Biochemist: The target is an NADPH-dependent FMN reductase-like domain-containing protein from Pseudomonadota: MKKIVAFTGSNNSQSIHSLLVQALANQATQTEVNTIDLNDFELPMYGLDVEGQGIPENAHKLRATLNEYDAIIIASPEHNGSMPAFLKNAIDWLSRVAPQGTSFFGDTKKPVLLVSTSPGANGGATNIKTMAELMPWWGGDVKGTYSLGGFYDKFQDGEFDPATSAELSELMASFEHAIN

The starting design is a 94-residue minibinder: DELQRRARRRAEYFLRQLRKETGDERVILVIGRAAVLLIRQIEDEATRRRYLEELLDALSPKNEAFRELARRLRDENLTPEQIYAIFDRLARQH

Predicted starting complex, target first:
């Protein structure tokens, strides 16, 4: 059985992206989905001076954790048309611990599902486009994207409405199929 | 096994939602498409046939168009894959 690791690109403990990750994990019928919290892998702001004093152990631990999985789901808010600085900083450190000829996410190129949501209509679409363009350079193979606008109109009482849940179920099934 | 139990639980969820849904035709089609997708994953043929019949029974009372769709799908004795393709096409047309 293939294993998927899912995480948010947000360092906010109350992120609506955590709810999107949970909903996708609940739709899984062909894979095991494990969620991690990037806050458990504290990393200083990347810079040459910091790197010169030693690569943080958490950079190695994060890459080793990602390497245990066959595929990745990233649920990332949009910050100023792109990904959060928090997420980009993790990517920058992963680039420094990845051996030549490997992915930032492990020994081989990694299938990736990129998802975003927002209270407004955009749903983080600009960030998803940006991340999808960059992902191949990082050793990620984007198998699907999804942007959900109007989050609070569609998520109430602890769950997404049936139509949105159907969209998430199909997105997840497509991703599960792509990695098998 | 566990994967088959998950597929059945998710299919049953969407079948329940389909029975309740009174919204526009696109919403009904999207929920129905998700149900068929999950039914396709069920290995036990008798269970697949039962769930497909439940799906068609849920469509019949929605309106005349869905009653005719359910009748046609039943008469043609289509596979879950063929039924999925029909729902997918109809949902995209809306």
């Amino acid at each position: 059985m293939k294993k998927i690791v899912a995480f948010t690109g947000s360092n906010n403990s109350q992120s609506i992206h955590s709810l999107l990750v949970q909903a996708l994990a609940n739709q899984a019928t062909q894979t095991e989905v494990n969620t991690i919290d990037l806050n458990d892998f504290e990393l200083p702001m990347y810079g040459l001076d910091v790197e010169g004093q030693g690569i943080p152990e958490n950079a190695h631990k994060l890459r080793a954790t990602l390497n245990e999985y066959d595929a990745i789901i990233i649920a990332s808010p949009e910050h100023n048309g792109s990904m959060p600085a928090f997420l980009k900083n993790a990517i920058d450190w992963l680039s420094r611990v990845a051996p030549q000829g490997t992915s930032f996410f492990g020994d081989t190129k990694k299938p990736v599902l990129l998802v975003s949501t927002s209270p407004g209509a955009n749903g983080g679409a600009t960030n998803i486009k940006t991340m999808a363009e960059l992902m191949p350079w990082w050793g990620g193979d984007v198998k699907g994207t999804y942007s959900l606008g109007g989050f609070y109109d569609k998520f109430q009482d602890g769950e997404f409405d049936p139509a949105t849940s159907a969209e998430l179920s199909e997105l997840m099934a497509s991703f599960e199929h792509a990695i098998n | 096994d566990e994967l088959q139990r998950r597929a059945r639980r998710r299919a049953e969820y969407f079948l329940r939602q389909l029975r309740k849904e009174t919204g526009d035709e696109r919403v009904i089609l999207v929920i129905g498409r998700a149900a068929v997708l999950l039914i396709r994953q069920i290995e036990d043929e008798a269970t697949r046939r039962r769930y497909l019949e439940e799906l068609l029974d849920a469509l019949s009372p929605k309106n005349e168009a869905f009653r005719e769709l359910a009748r046609r799908l039943r008469d043609e004795n289509l596979t879950p894959e063929q039924i999925y393709a029909i729902f997918d096409r109809l949902a995209r047309q809306h």

Where do they meet?

Structural biologist: The binder's first two helices lie against the target's helix from P162 to A173 and a neighboring stretch from Q27 to E32, mostly loop. All structures and binding changes here are computed, and none is confirmed by measurement. Each variant is compared with the baseline, the best design so far.

Biochemist: Would F14W+Q17H+R33M strengthen the binder's grip?

Structural biologist: No, the predicted grip is far weaker, with no reliable pose. In the baseline, F14 rests on the target's S165, A166 and S169, Q17 touches its P162, and R33 forms a salt bridge with its E170. Larger rings may crowd the site, and methionine lacks the charge, but these effects can't be separated.

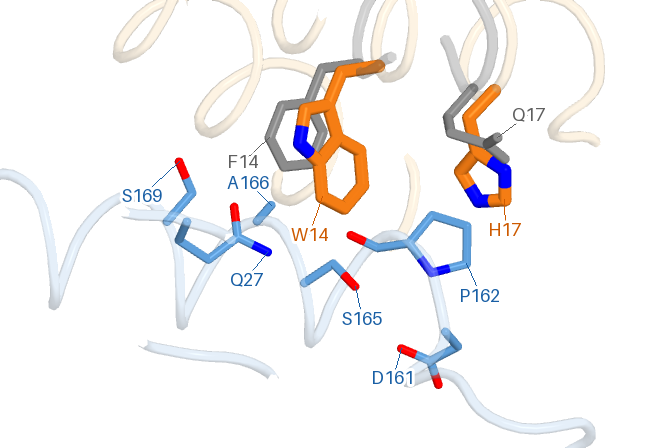
F14W and Q17H laid onto the earlier pose near target P162, S165, A166 and S169, with old side chains gray, new ones orange and target residues blue. Dashes in these pictures mark polar contacts in a single prediction; a bond that most other predictions lack is treated as absent in the text.

Biochemist: Claim: L37V is a better binder than the baseline. Agree or disagree?

Structural biologist: Disagree; it is predicted to bind far worse and finds no dependable placement. L37, on helix 2, packs against the target's E170 and A173. Valine is shorter and less suited to helices, so it may not reach them.

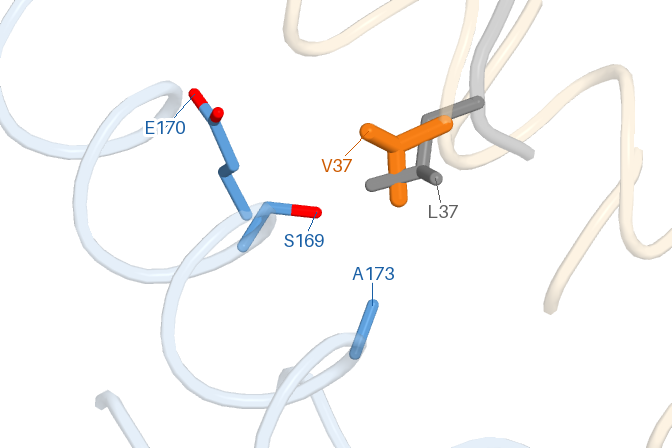
L37V beside target S169, E170 and A173.

Biochemist: With R10H+I31M+Y84S, would the complex be more or less stable?

Structural biologist: Far less stable in the model, with an uncertain pose. The binder's R10 hydrogen-bonds to target Q27 and leans on T29, its I31 meets P162, and its Y84 grazes E170. Histidine may be too short for that hydrogen bond, though any of the swaps could be responsible.

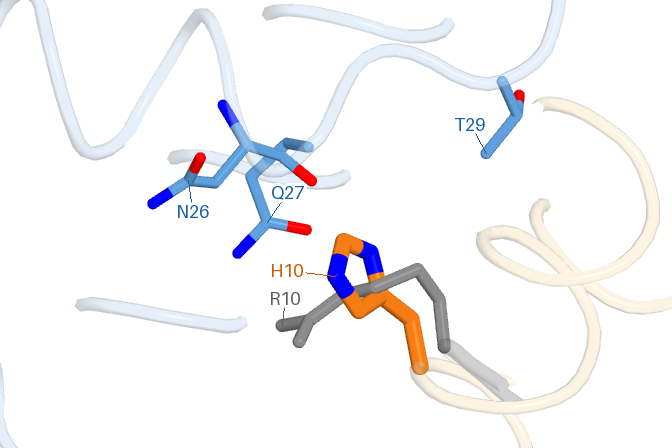
R10H beside target N26, Q27 and T29.

Biochemist: I only have budget for variants that improve binding. Does F14Q qualify?

Structural biologist: It doesn't; predicted binding drops sharply, and no convincing pose emerges. The small target residues S165, A166 and S169 leave room for a flat ring against their helix. Flexible, polar glutamine probably covers that patch poorly.

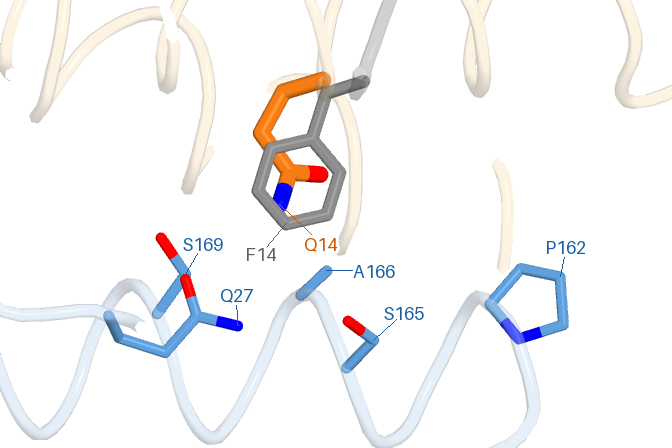
F14Q beside target S165, A166 and S169.

Biochemist: Is R33P neutral as far as binding goes?

Structural biologist: No, it's computed to be highly detrimental, leaving the pose unresolved. Proline cannot replace the salt bridge to target E170 and, lacking a backbone NH, probably distorts the binder's helix 2.

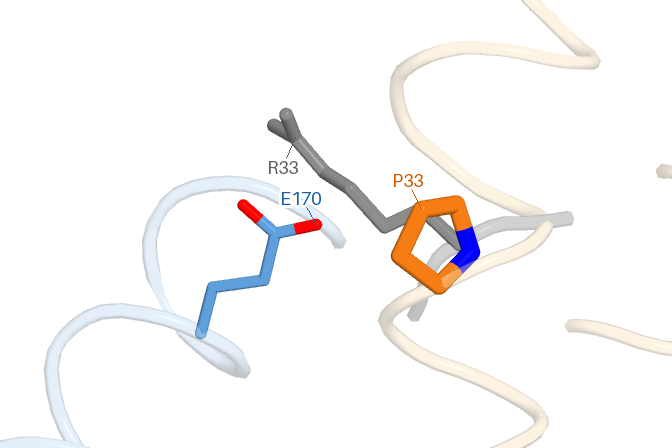
R33P opposite target E170.

Biochemist: Assuming L3A+A34M+Y84R were built, would it beat the baseline?

Structural biologist: Probably not; it is expected to fall far short, with no trustworthy pose. The binder's L3 touches target M1 and Q30, its A34 sits against A166, and its Y84 borders E170. Methionine might not fit where alanine did, but no swap is isolated.

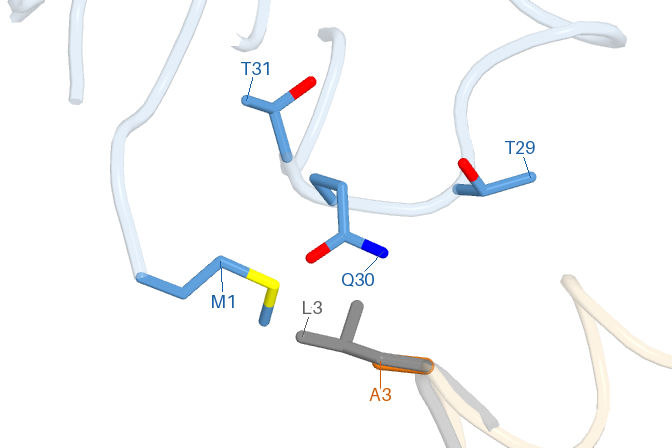
L3A laid onto the earlier pose near target M1, T29, Q30 and T31.

Biochemist: Would A7Q tighten the binder's hold?

Structural biologist: No, the modelled hold weakens. On helix 1, A7 only brushes the target's T29, whereas glutamine packs against it. The added contact doesn't explain the loss; perhaps partly burying a polar amide costs more than it returns.

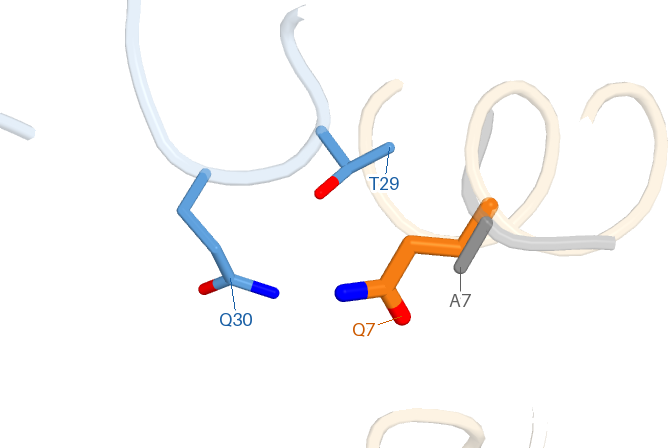
A7Q beside target T29 and Q30.

Biochemist: Suppose I claim F14S binds better than the baseline. Do you agree?

Structural biologist: I disagree; the prediction is far worse, without a credible pose. Serine leaves little to cover the target's S165, A166 and S169. Together with F14Q, this suggests the patch needs a sizable nonpolar face.

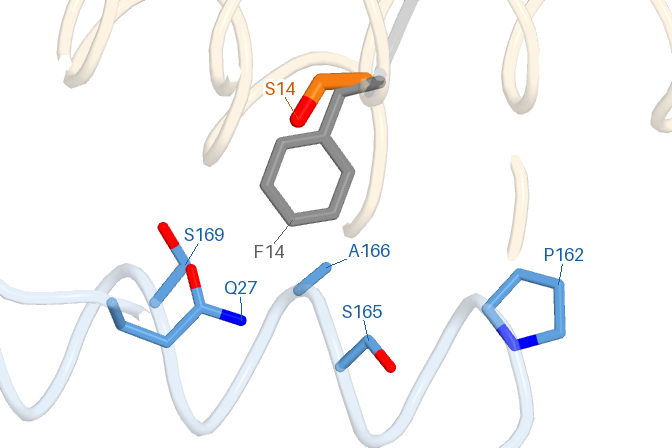
F14S beside target S165, A166 and S169.

Biochemist: If L38T went in, would the complex gain or lose stability?

Structural biologist: It loses predicted stability. L38 lightly touches the target's T29 and S169, and threonine keeps only the S169 contact. That is little to lose, so threonine's polarity and lower helix preference may also matter.

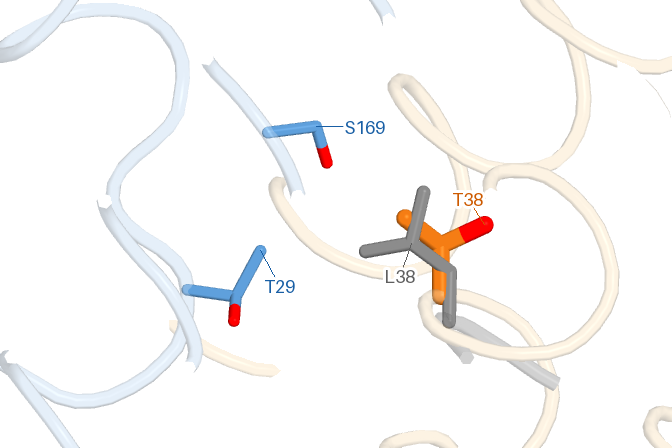
L38T near target T29 and S169.

Biochemist: Does R33L earn a place in my budget?

Structural biologist: It doesn't; computed binding goes down. Leucine still packs on the target's E170 but forms no salt bridge, and a new contact between binder Q41 and target Q30 doesn't compensate. The charge seems to matter, while proline's heavier penalty probably reflects added backbone damage.

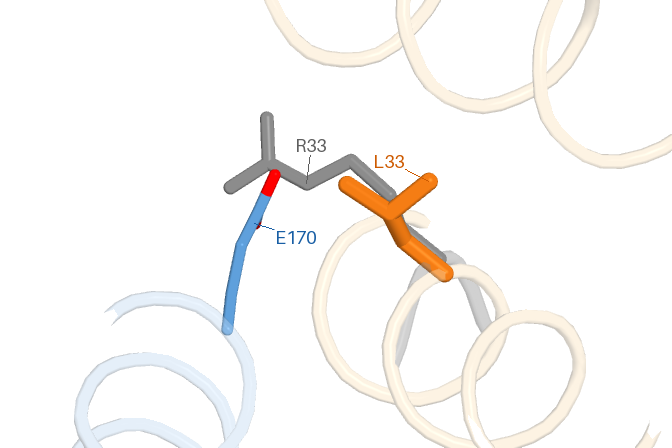
R33L opposite target E170.

Biochemist: Is V30I a neutral change?

Structural biologist: No, it's predicted to be beneficial, and becomes the baseline. Both side chains merely skim the target's A163 and A166, so the contacts don't explain the gain. Isoleucine's extra carbon may fill space better or steady helix 2.

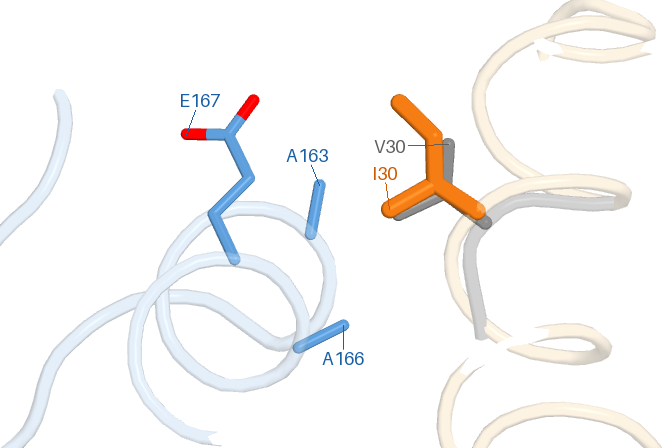
V30I near target A163, A166 and E167.

Biochemist: Would Q17P+Q41L+Y84R, if built, outdo that baseline?

Structural biologist: Probably not; it's modelled as far worse and cannot be placed reliably. In this baseline, Q17 touches target P162, Q41 hydrogen-bonds to target T29, and Y84 packs on and hydrogen-bonds to target E170. Proline could disrupt helix 1, and leucine's side chain cannot hydrogen-bond, but the cause stays open.

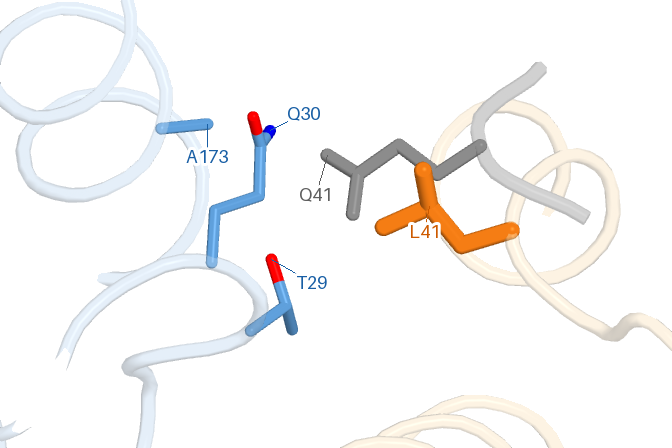
Q41L near target T29, Q30 and A173.

Biochemist: Would Q17A strengthen the grip?

Structural biologist: Yes, it strengthens predicted binding and joins V30I in the baseline. Alanine still contacts the target's P162. A small, nonpolar, helix-favoring residue plausibly suits that proline ring better than a long polar one.

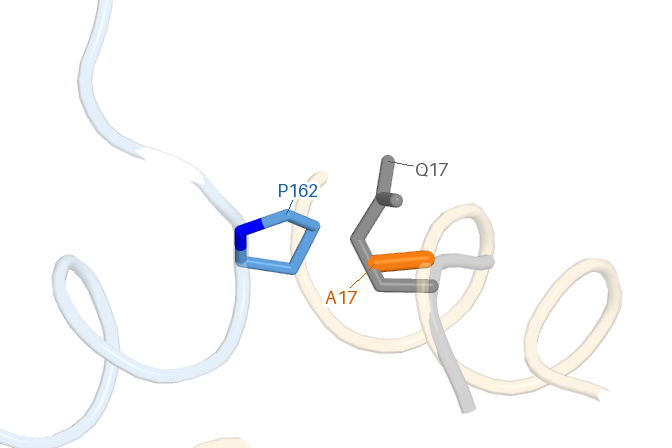
Q17A against target P162.

Biochemist: My claim is that V27A binds better. Agree?

Structural biologist: Disagree; it's predicted to be about equal, so the baseline stands. Either residue makes only glancing contact with target A163. The binder's R26 gains a salt bridge to target E167 and its I31 now packs on A163, with no evident net benefit.

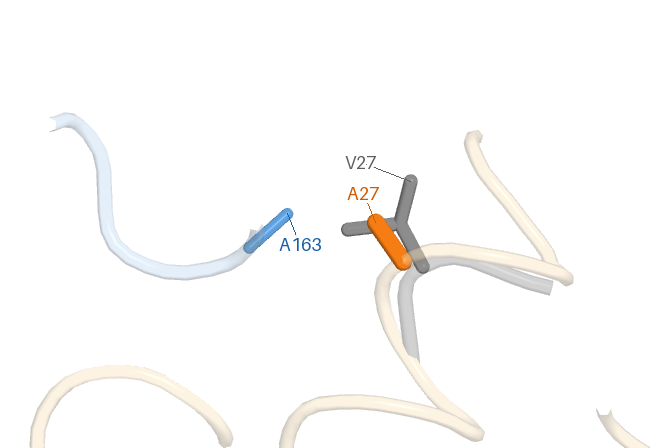
V27A near target A163.

Biochemist: Does A17F make the complex more or less stable?

Structural biologist: Far less stable, by prediction. Phenylalanine still meets the target's P162, but binder R10 loses its hydrogen bond to target Q27. The bulky ring may shift helix 1, consistent with alanine outperforming glutamine here.

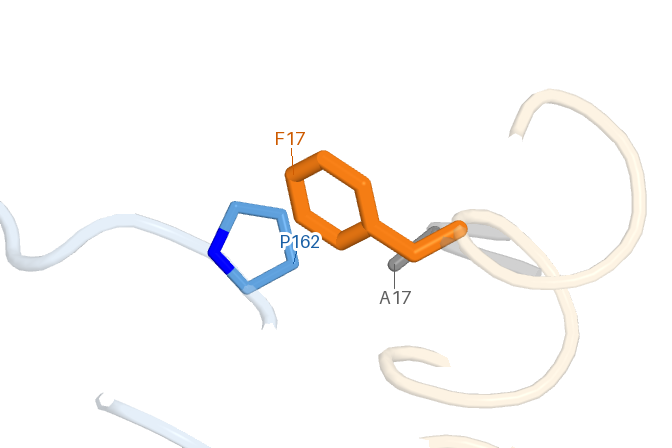
A17F against target P162.

Biochemist: Does L3V+A7V+V27A qualify for the budget?

Structural biologist: It qualifies; predicted binding rises, and all three swaps are kept. V3 retains target Q30 but gives up M1 and T29, V7 packs on T29, and A27 still skims A163. The binder's R6 gains T29 packing and a salt bridge to target E32, and its I31 reaches A163, while L37 loses target A173 and Q41 its hydrogen bond to T29. V27A alone was even, which points toward the helix 1 swaps without singling out either.

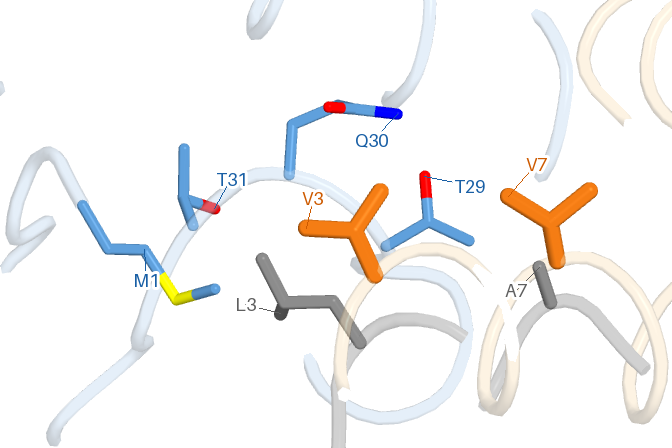
L3V and A7V near target M1, T29, Q30 and T31.

Biochemist: Which design is best overall?

Structural biologist: The one carrying L3V+A7V+Q17A+V27A+V30I, with a confidently modelled interface and far better predicted binding than the start: DEVQRRVRRRAEYFLRALRKETGDERAILIIGRAAVLLIRQIEDEATRRRYLEELLDALSPKNEAFRELARRLRDENLTPEQIYAIFDRLARQH

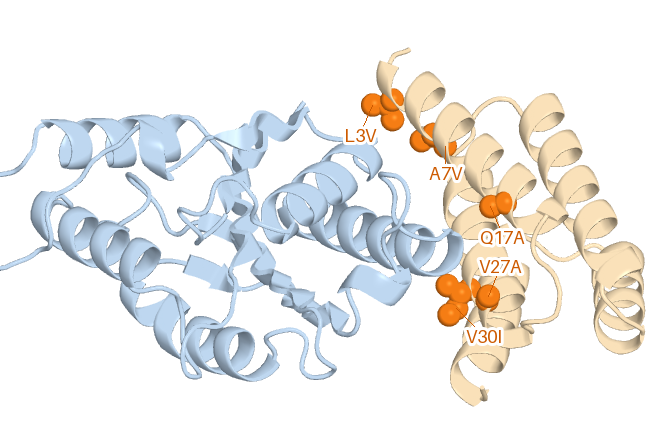
The final complex, target pale blue and binder pale orange, with side chains that differ from the start as orange spheres.

Biochemist: So what does this target want from a binder?

Structural biologist: Along the target's helix, the predictions favor nonpolar side chains of matched size: phenylalanine at binder position 14 over S165, A166 and S169, alanine at 17 against P162, isoleucine at 30 near A163, and leucine at 37 and 38. They also favor arginine at 33, paired with target E170.

The best model keeps binder I31 and A34 against that helix, and hydrogen bonds from binder R10, Q41 and Y84 to target Q27, Q30 and E170 respectively, though none of these positions was changed alone. At the target's loop, binder V3 and V7 pack on Q30 and T29, while R6 bonds to the T31 backbone and pairs with E32.

The predictions argue against polar replacements at binder positions 7, 14 and 38, a bulky ring at 17, a shorter side chain at 37, and losing the charge at 33, especially to proline.